# Editing a nanobody against a RelE family toxin

The target is a type II toxin-antitoxin system RelE family toxin from Roseobacteraceae.

Target sequence: MKFEILFRSAAMKQFQALSKTDQRLVAAKIDKLGEDASPAGSKKLKGHDSLWRIRSGSLRVVYLQPDSEGRIFILKIGNRGRIYRNL

Starting nanobody, numbered sequentially along the chain: EVQLLESGGGLVQAGDSLRLSCAASGRTFGIYRMGWFRQAPGKEREFVAAIHLLIGDTYYADSVKGRFTISRDNAKNTVYLQMNSLKPEDTAIYYCAASRSFGTGGVPLEEYYLYWGQGTQVTVSS

The predicted pose of the binder on its target:
């Protein structure tokens, strides 16, 4: 695995609130970030230097590109409408 | 960094039950998988059971399915192995192991577990 995955507190709570089915689908997408921080279907968020998102159905995962130590921080998980607030 | 402390091993008779505990301390943030491996005398260390701490999925070696149950208490950073219907062939040193690999597959590749306890002896007499 190329990158270590770390959840911020908000993202952990959001992940834990998902249904089991959504947890598994989102977890599979997050696992792929450990090998490729810019996978197919990822998108850089405008106005932020290192913020990107991936999709899992209607859900979005907002994360930072790897830091100098190879760590990817997962910041938020949620539906598209409100997920980009307070970034 | 991460320290793992096993407890609950001992000497029991065939058919008995034991519950092993593994408490994680230190830098536990980012540990996503924990599990149990065992090594009997003269044999290679083998996978027993694992749990994904975030999604809760559990995985078992065929030799222990239906008899052993792994569980977690995330508030205590602790996993448990409930071992029922113990057999002499379950005799081994049981090691707790932990991984930062987020992985969603059930395959318990030993090299993915970077943190190991010192082990606890389980002896099952006939």
């Amino acid at each position: 695995m190329k990158f270590e995955i770390l959840f911020r507190s908000a993202a952990m709570k959001q992940f834990q609130a998902l249904s089991k089915t959504d947890q598994r689908l989102v977890a599979a997408k997050i696992d792929k970030l450990g090998e490729d921080a810019s996978p197919a279907g990822s998108k850089k968020l405008k106005g932020h230097d290192s913020l990107w998102r991936i999709r899992s159905g209607s859900l979005r995962v907002v994360y930072l590109q790897p830091d100098s130590e190879g760590r990817i921080f997962i910041l938020k998980i949620g539906n598209r409408g409100r997920i980009y607030r307070n970034l | 960094e991460v320290q793992l402390l096993e407890s609950g091993g001992g000497l029991v008779q065939a058919g008995d039950s034991l519950r092993l505990s593994c408490a994680a301390s230190g830098r536990t943030f980012g540990i996503y998988r924990m599990g149990w491996f065992r090594q009997a005398p003269g044999k290679e260390r083998e996978f027993v059971a694992a749990i994904h701490l975030l999604i809760g999925d559990t995985y078992y070696a065929d030799s222990v399915k239906g008899r052993f149950t792994i569980s977690r208490d995330n508030a205590k950073n602790t996993v448990y192995l409930q071992m029922n219907s113990l057999k002499p062939e379950d005799t081994a040193i049981y090691y707790c192991a932990a991984s930062r690999s987020f992985g969603t597959g059930g395959v318990p590749l030993e090299e993915y577990y970077l943190y190991w306890g010192q082990g606890t002896q389980v002896t099952v007499s006939s």

All structures and binding effects here are predictions from computer-modelled interfaces, not measurements.

## 1. Y32V and F102L

The binder's Y32, in CDR1, hydrogen-bonds to the backbone of target I5 and rests against I5 and F7. Its F102, in CDR3, sits against target F7, A27, I30 and D31.

Together, the substitutions make predicted binding far weaker, so the starting sequence remains the working design. No reliable pose emerges. Removing both aromatic rings may leave too little to cover target F7, though neither substitution can be blamed individually.

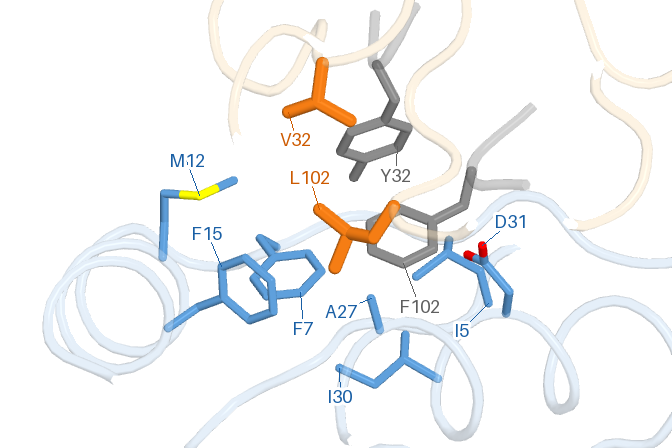
F102L and Y32V with target I5, F7, M12, F15, A27, I30 and D31; old side chains are gray, new ones orange and target residues blue. Here and below, any dashes link polar atoms that lie close in one sampled model; some don't hold up in repeat predictions, and the text doesn't count them.

## 2. G30K and Y32L

Both positions lie in CDR1, where G30 only grazes target L6 and Y32 engages target I5 and F7.

Once the pair is introduced, the predicted interaction is roughly preserved, and the working design stays. K30 finds no lasting partner, while L32 meets target F7 and M12. The pose shifts, breaking the salt bridge from binder R27 to target E4 but bringing binder L54 against target Q16. Such repacking may offset the lost tyrosine hydrogen bond.

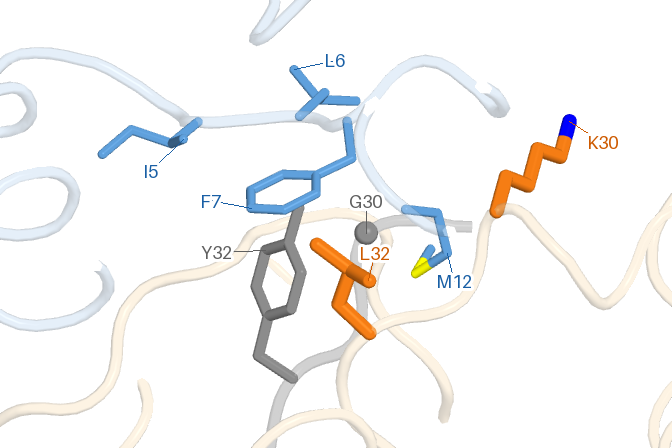
Y32L and G30K with target I5, L6, F7 and M12.

## 3. R100H

R100, in CDR3, lies against E4 on a target strand and forms a salt bridge with it.

For the R100H variant, predicted affinity falls, and arginine is kept. Histidine hardly reaches E4. It is shorter and mostly uncharged at neutral pH, which probably makes it a poor partner for the glutamate.

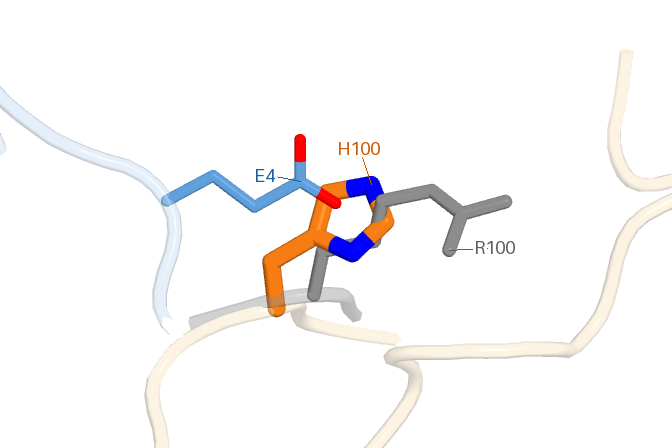
R100H with target E4.

## 4. Y32L and R100S

These substitutions replace two binder residues that hold the target's strand: Y32 at I5 and F7, and R100 at E4.

The variant is modelled as a worse binder than the working design and is dropped. S100 hydrogen-bonds to target E4, but L32 only brushes target F7 and M12, and binder R27 loses its salt bridge too. Since Y32L is tolerated in step 2, the missing charge at position 100 is a plausible cause.

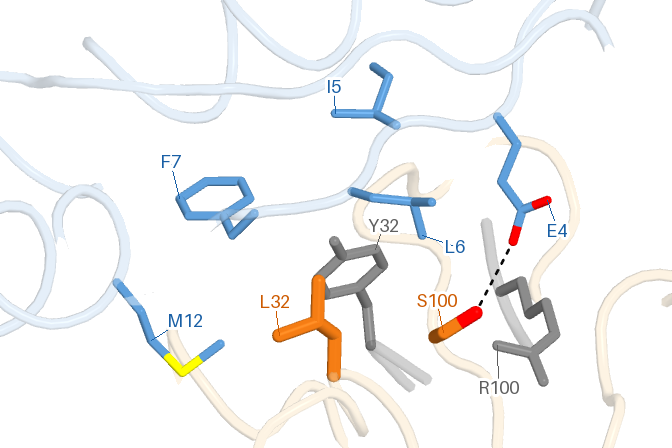
Y32L and R100S with target E4, I5, L6, F7 and M12.

## 5. G103D

G103, in CDR3, uses its backbone to hydrogen-bond to D31 on a target helix.

The G103D variant is expected to bind far worse, and glycine stays. The model finds no convincing placement. Any side chain could crowd this close approach or restrict the loop's shape, and aspartate may also be repelled by target D31.

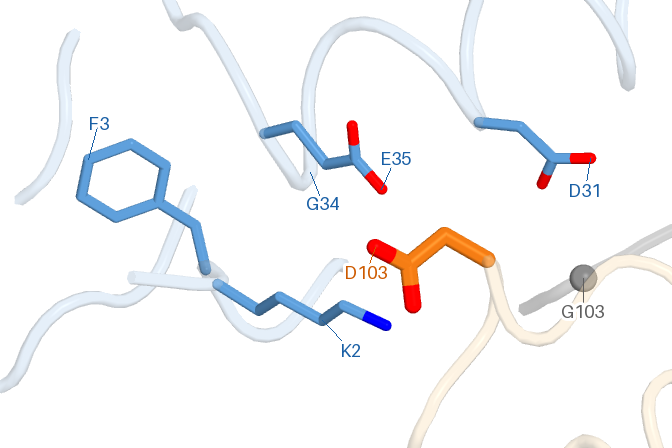
G103D with target K2, F3, D31, G34 and E35.

## 6. F29W and D57S

F29, in CDR1, leans on target L6, while D57, in CDR2, forms a salt bridge with target R24.

With both substitutions in place, predicted binding falls, and neither is kept. W29 reaches target L6, F7 and F73 and hydrogen-bonds to the F7 backbone. Meanwhile, S57 scarcely meets target R24, and binder I55 loses its backbone hydrogen bond to target K20. The CDR2 losses may outweigh the extra contacts, or tryptophan may simply fit awkwardly.

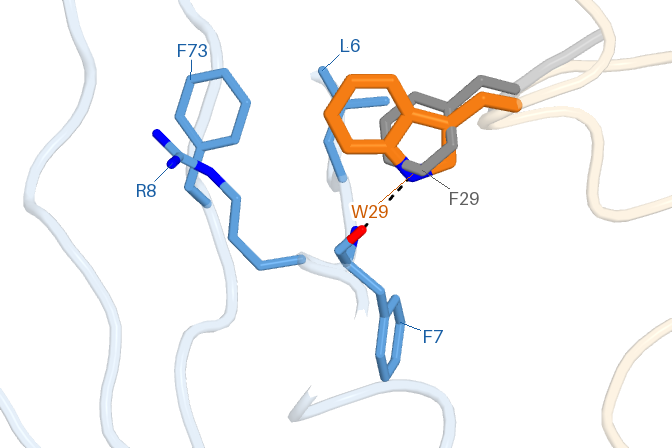
F29W with target L6, F7, R8 and F73.

## 7. Y32D

This step puts aspartate in place of the binder tyrosine that covers target I5 and F7 and bonds to the I5 backbone.

Y32D makes predicted binding far weaker and is discarded. No dependable complex forms in the model. A short, charged side chain is costly to bury against hydrophobic residues, which likely explains the result.

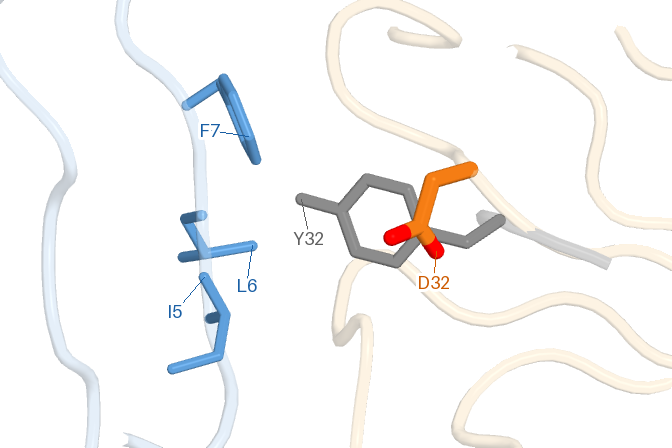
Y32D with target I5, L6 and F7.

## 8. F29I and I55E

Binder F29 touches target L6. I55, in CDR2, rests on target F15 and hydrogen-bonds through its backbone to target K20.

Once these substitutions are made, the predicted interaction is severely undermined, and the working design stands. The pose is too uncertain to interpret. Placing glutamate's charge against the F15 ring is a reasonable suspect, but its effect cannot be separated from that of F29I.

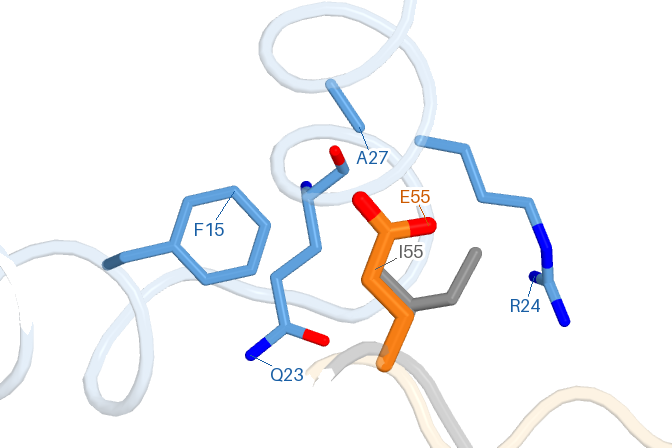
I55E, laid onto the earlier design's pose, with target F15, Q23, R24 and A27.

## 9. L54M and T104H

L54, in CDR2, nestles among target F7, M12 and F15. T104, in CDR3, touches target A27.

For this variant, predicted affinity stays about level, so the pair is not adopted. M54 keeps contact with F7 and F15 but lets go of M12, while H104 trades the A27 contact for a hydrogen bond to target D31. Methionine preserves the hydrophobic character, and the small gains and losses may cancel.

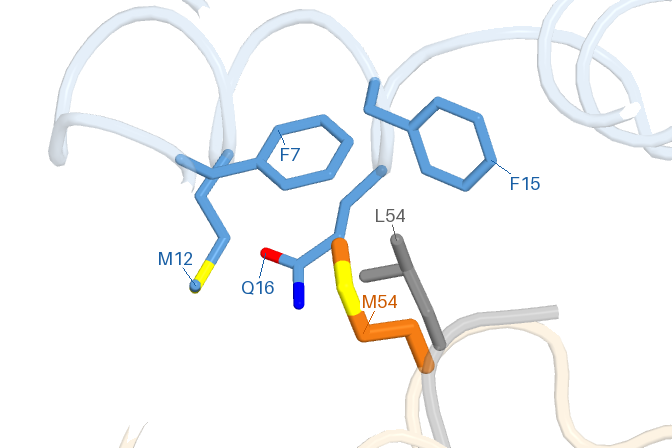
L54M with target F7, M12, F15 and Q16.

## 10. D57L

Leucine replaces the CDR2 aspartate that pairs with the positive charge of target R24.

The D57L variant is predicted to be about as good a binder as the working design, which is retained. L57 lies against R24, and binder I55 loses its hydrogen bond to target K20. Arginine has a hydrocarbon stem beneath its charged tip, so nonpolar contact may stand in for the salt bridge.

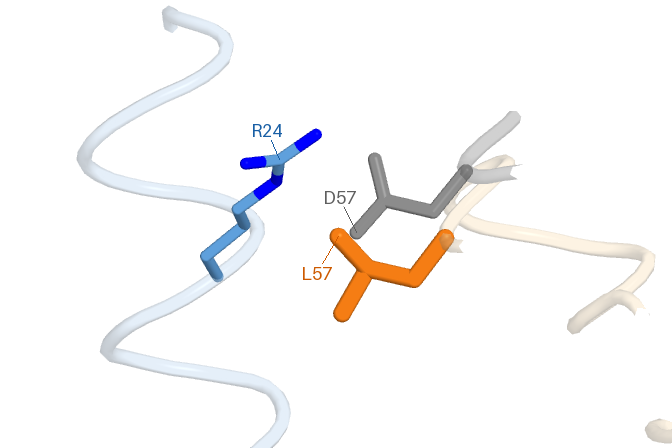
D57L with target R24.

## 11. Y32D and D57N

This pair replaces binder Y32, the partner of target I5 and F7, and neutralizes binder D57 opposite target R24.

The variant is expected to bind far worse and is set aside. It has no trustworthy pose. Y32D does the same alone in step 7, so this says little about asparagine at position 57.

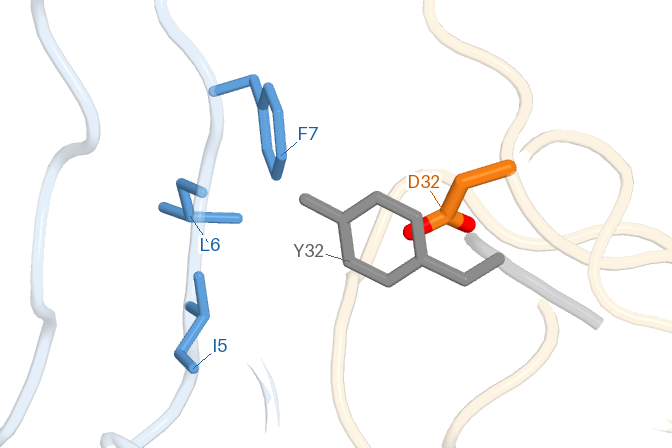
Y32D with target I5, L6 and F7.

## 12. F29S and E110P

Binder F29 rests on target L6, whereas E110, in CDR3, has no consistent contact with the target.

With F29S and E110P in place, predicted binding rises, and this becomes the working design. S29 only skims target E4 and L6, and P110 makes no steady contact. Binder framework residue R72 is no longer near the like charge of target K20, but that also happens in steps 3 and 9 without benefit. Proline might stiffen CDR3, although the contacts do not explain the gain.

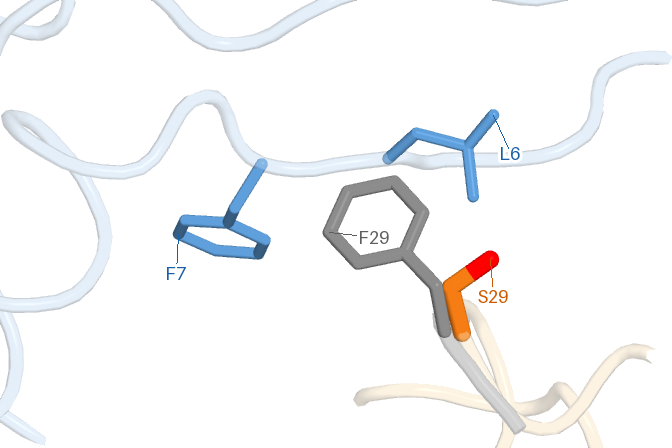
F29S with target L6 and F7.

## 13. Y32M and D57Q

In the new working design, Y32 still holds target I5 and F7, and D57 still pairs with target R24.

The two substitutions make little difference to predicted binding and are not carried forward. M32 touches F7, Q57 has no stable partner, and binder R27 parts from target E4. As in step 2, the pose shifts, here bringing binder L54 against target F7 and Q16. A flexible hydrophobic residue at position 32 seems workable when the interface rearranges.

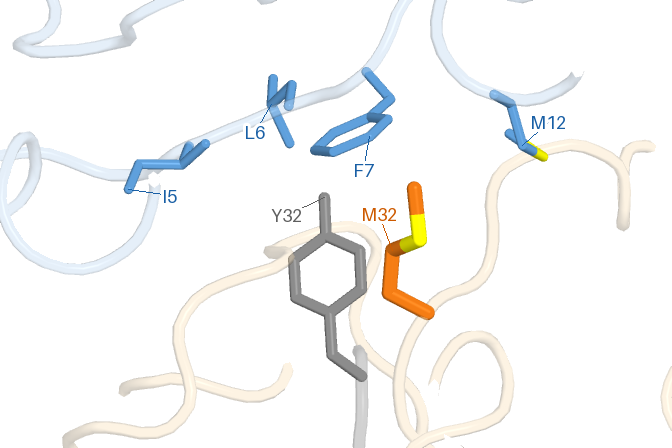
Y32M with target I5, L6, F7 and M12.

## 14. R33H and L54I

R33, in CDR1, has no persistent target contact. L54, in CDR2, now sits against target M12 and F15.

Once R33H and L54I are made, the predicted interaction is greatly strengthened, and both join the working design. I54 touches the same target residues, and H33 remains without a partner, so the contacts leave the gain unexplained. Isoleucine's branching might fit the helix more snugly, or histidine might help organize the binder's loops.

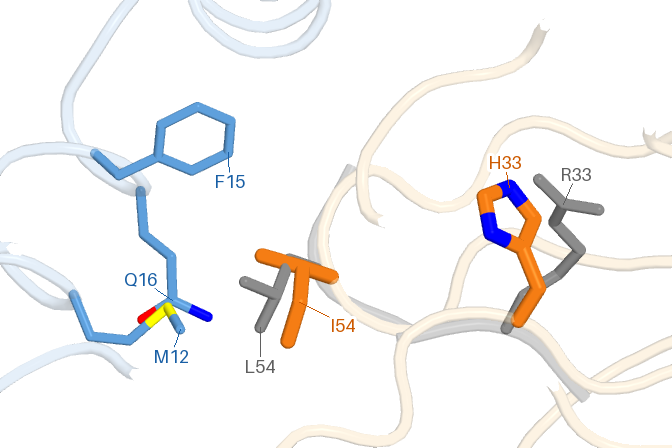
L54I and R33H with target M12, F15 and Q16.

## 15. Y32F

This substitution removes only the hydroxyl from binder Y32, the group that hydrogen-bonds to the backbone of target I5.

For the Y32F variant, predicted affinity falls sharply, and tyrosine stays. F32 still covers target I5 and F7, but the hydrogen bond is gone, suggesting that it matters greatly in this pose. The tolerated leucine and methionine variants also lack it, but they come with a shifted pose and different accompanying substitutions.

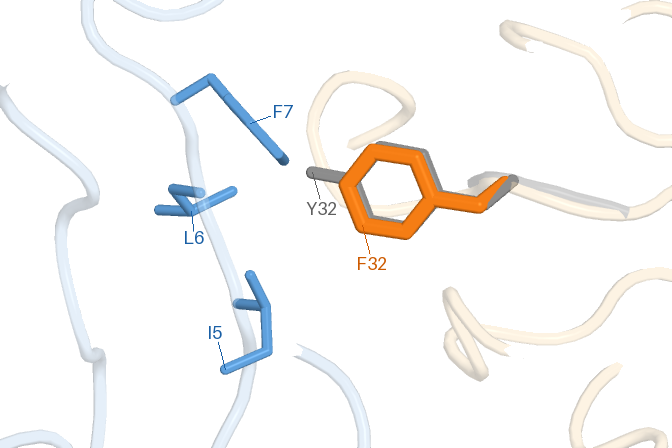
Y32F with target I5, L6 and F7.

## 16. F102Y

Binder F102 now sits among target F7, F15, A27 and I30, with its backbone hydrogen-bonded to target D31.

The F102Y variant is modelled as a much worse binder than the working design and is dropped. No credible pose is found. The added hydroxyl probably has neither room nor a hydrogen-bonding partner in this hydrophobic pocket.

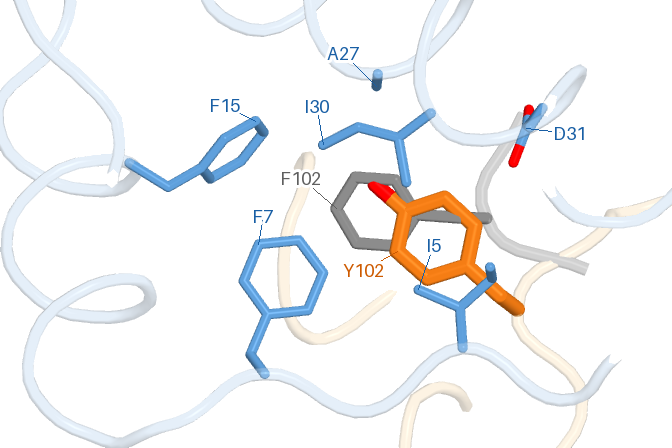
F102Y with target I5, F7, F15, A27, I30 and D31.

## 17. T104S

By this stage, T104 in CDR3 has no regular contact with the target. Serine removes its methyl group.

The T104S variant is expected to bind better and becomes the working design. S104 makes no steady contact either, so any benefit is presumably indirect, perhaps letting the loop settle more easily around binder F102 and G103.

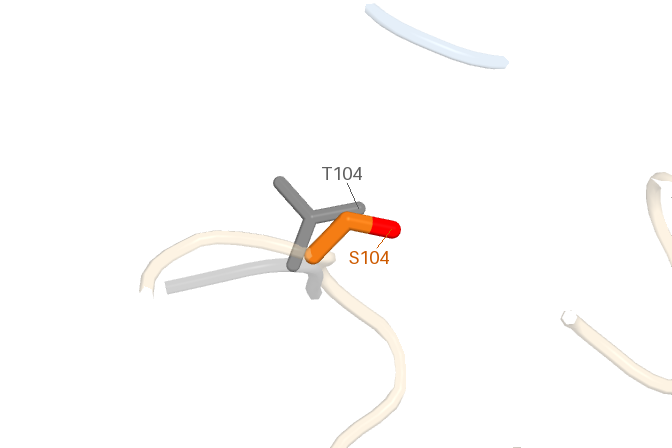
T104S, with no target residue close enough to be drawn.

## 18. G103R

Arginine replaces binder G103, whose backbone hydrogen-bonds to the acidic target residue D31.

With G103R in place, predicted binding falls steeply, and glycine is retained. The model cannot settle on a pose. Both positive and negative side chains fare badly here, which points to a need for glycine's small size or backbone freedom.

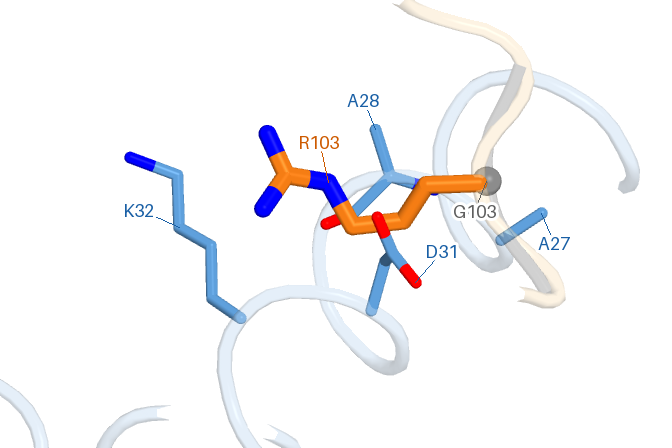
G103R, laid onto the earlier design's pose, with target A27, A28, D31 and K32.

## 19. F102L

Leucine replaces binder F102, which contacts target F7, F15, A27 and I30 and bonds through its backbone to D31.

F102L leaves predicted binding about the same and is not adopted. L102 keeps these contacts except F15, and binder I55 gains one with target R24. The pocket apparently accepts a smaller nonpolar side chain. This casts suspicion on Y32V in step 1, though the surrounding design has since changed.

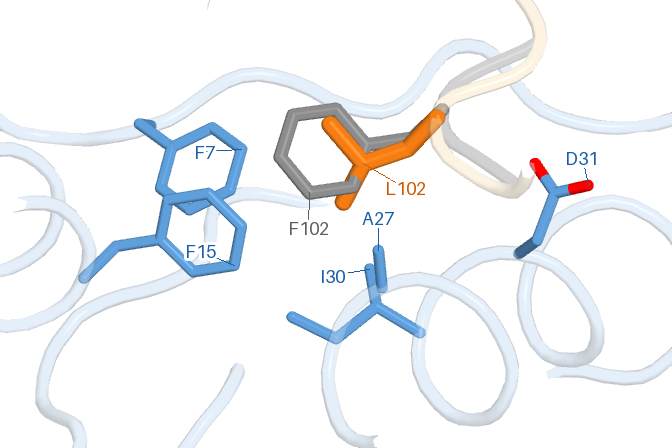
F102L with target F7, F15, A27, I30 and D31.

## What this target wants from a binder

The best design comes from step 17 and carries F29S, R33H, L54I, T104S and E110P. It is predicted to bind far better than the starting nanobody, with a confidently modelled interface.

Final sequence: EVQLLESGGGLVQAGDSLRLSCAASGRTSGIYHMGWFRQAPGKEREFVAAIHLIIGDTYYADSVKGRFTISRDNAKNTVYLQMNSLKPEDTAIYYCAASRSFGSGGVPLPEYYLYWGQGTQVTVSS

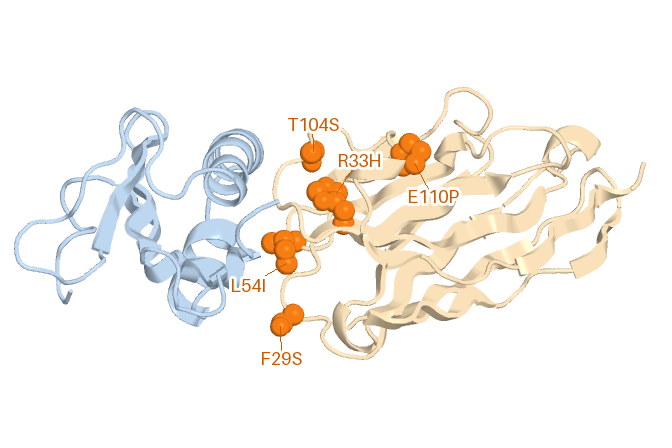
The whole final complex, with the target pale blue, the binder pale orange and side chains that differ from the start as orange spheres.

The predictions favor hydrophobic coverage of target F7, M12, F15, A27 and I30. Binder position 102 supplies this with phenylalanine or leucine, joined by isoleucines at 54 and 55. Along the target's strand, they favor tyrosine at 32 to bond with the I5 backbone, and arginine at 100 to pair with E4 alongside binder R27. Position 103 should stay glycine, next to target D31. Position 57 is more forgiving, with aspartate or leucine serving against target R24.

The predictions argue against aspartate or phenylalanine at binder position 32, tyrosine at 102, charged side chains at 103 and loss of the arginine at 100. They also reward attention to the supporting loop residues, since the predicted gains come without any notable new contact with the target.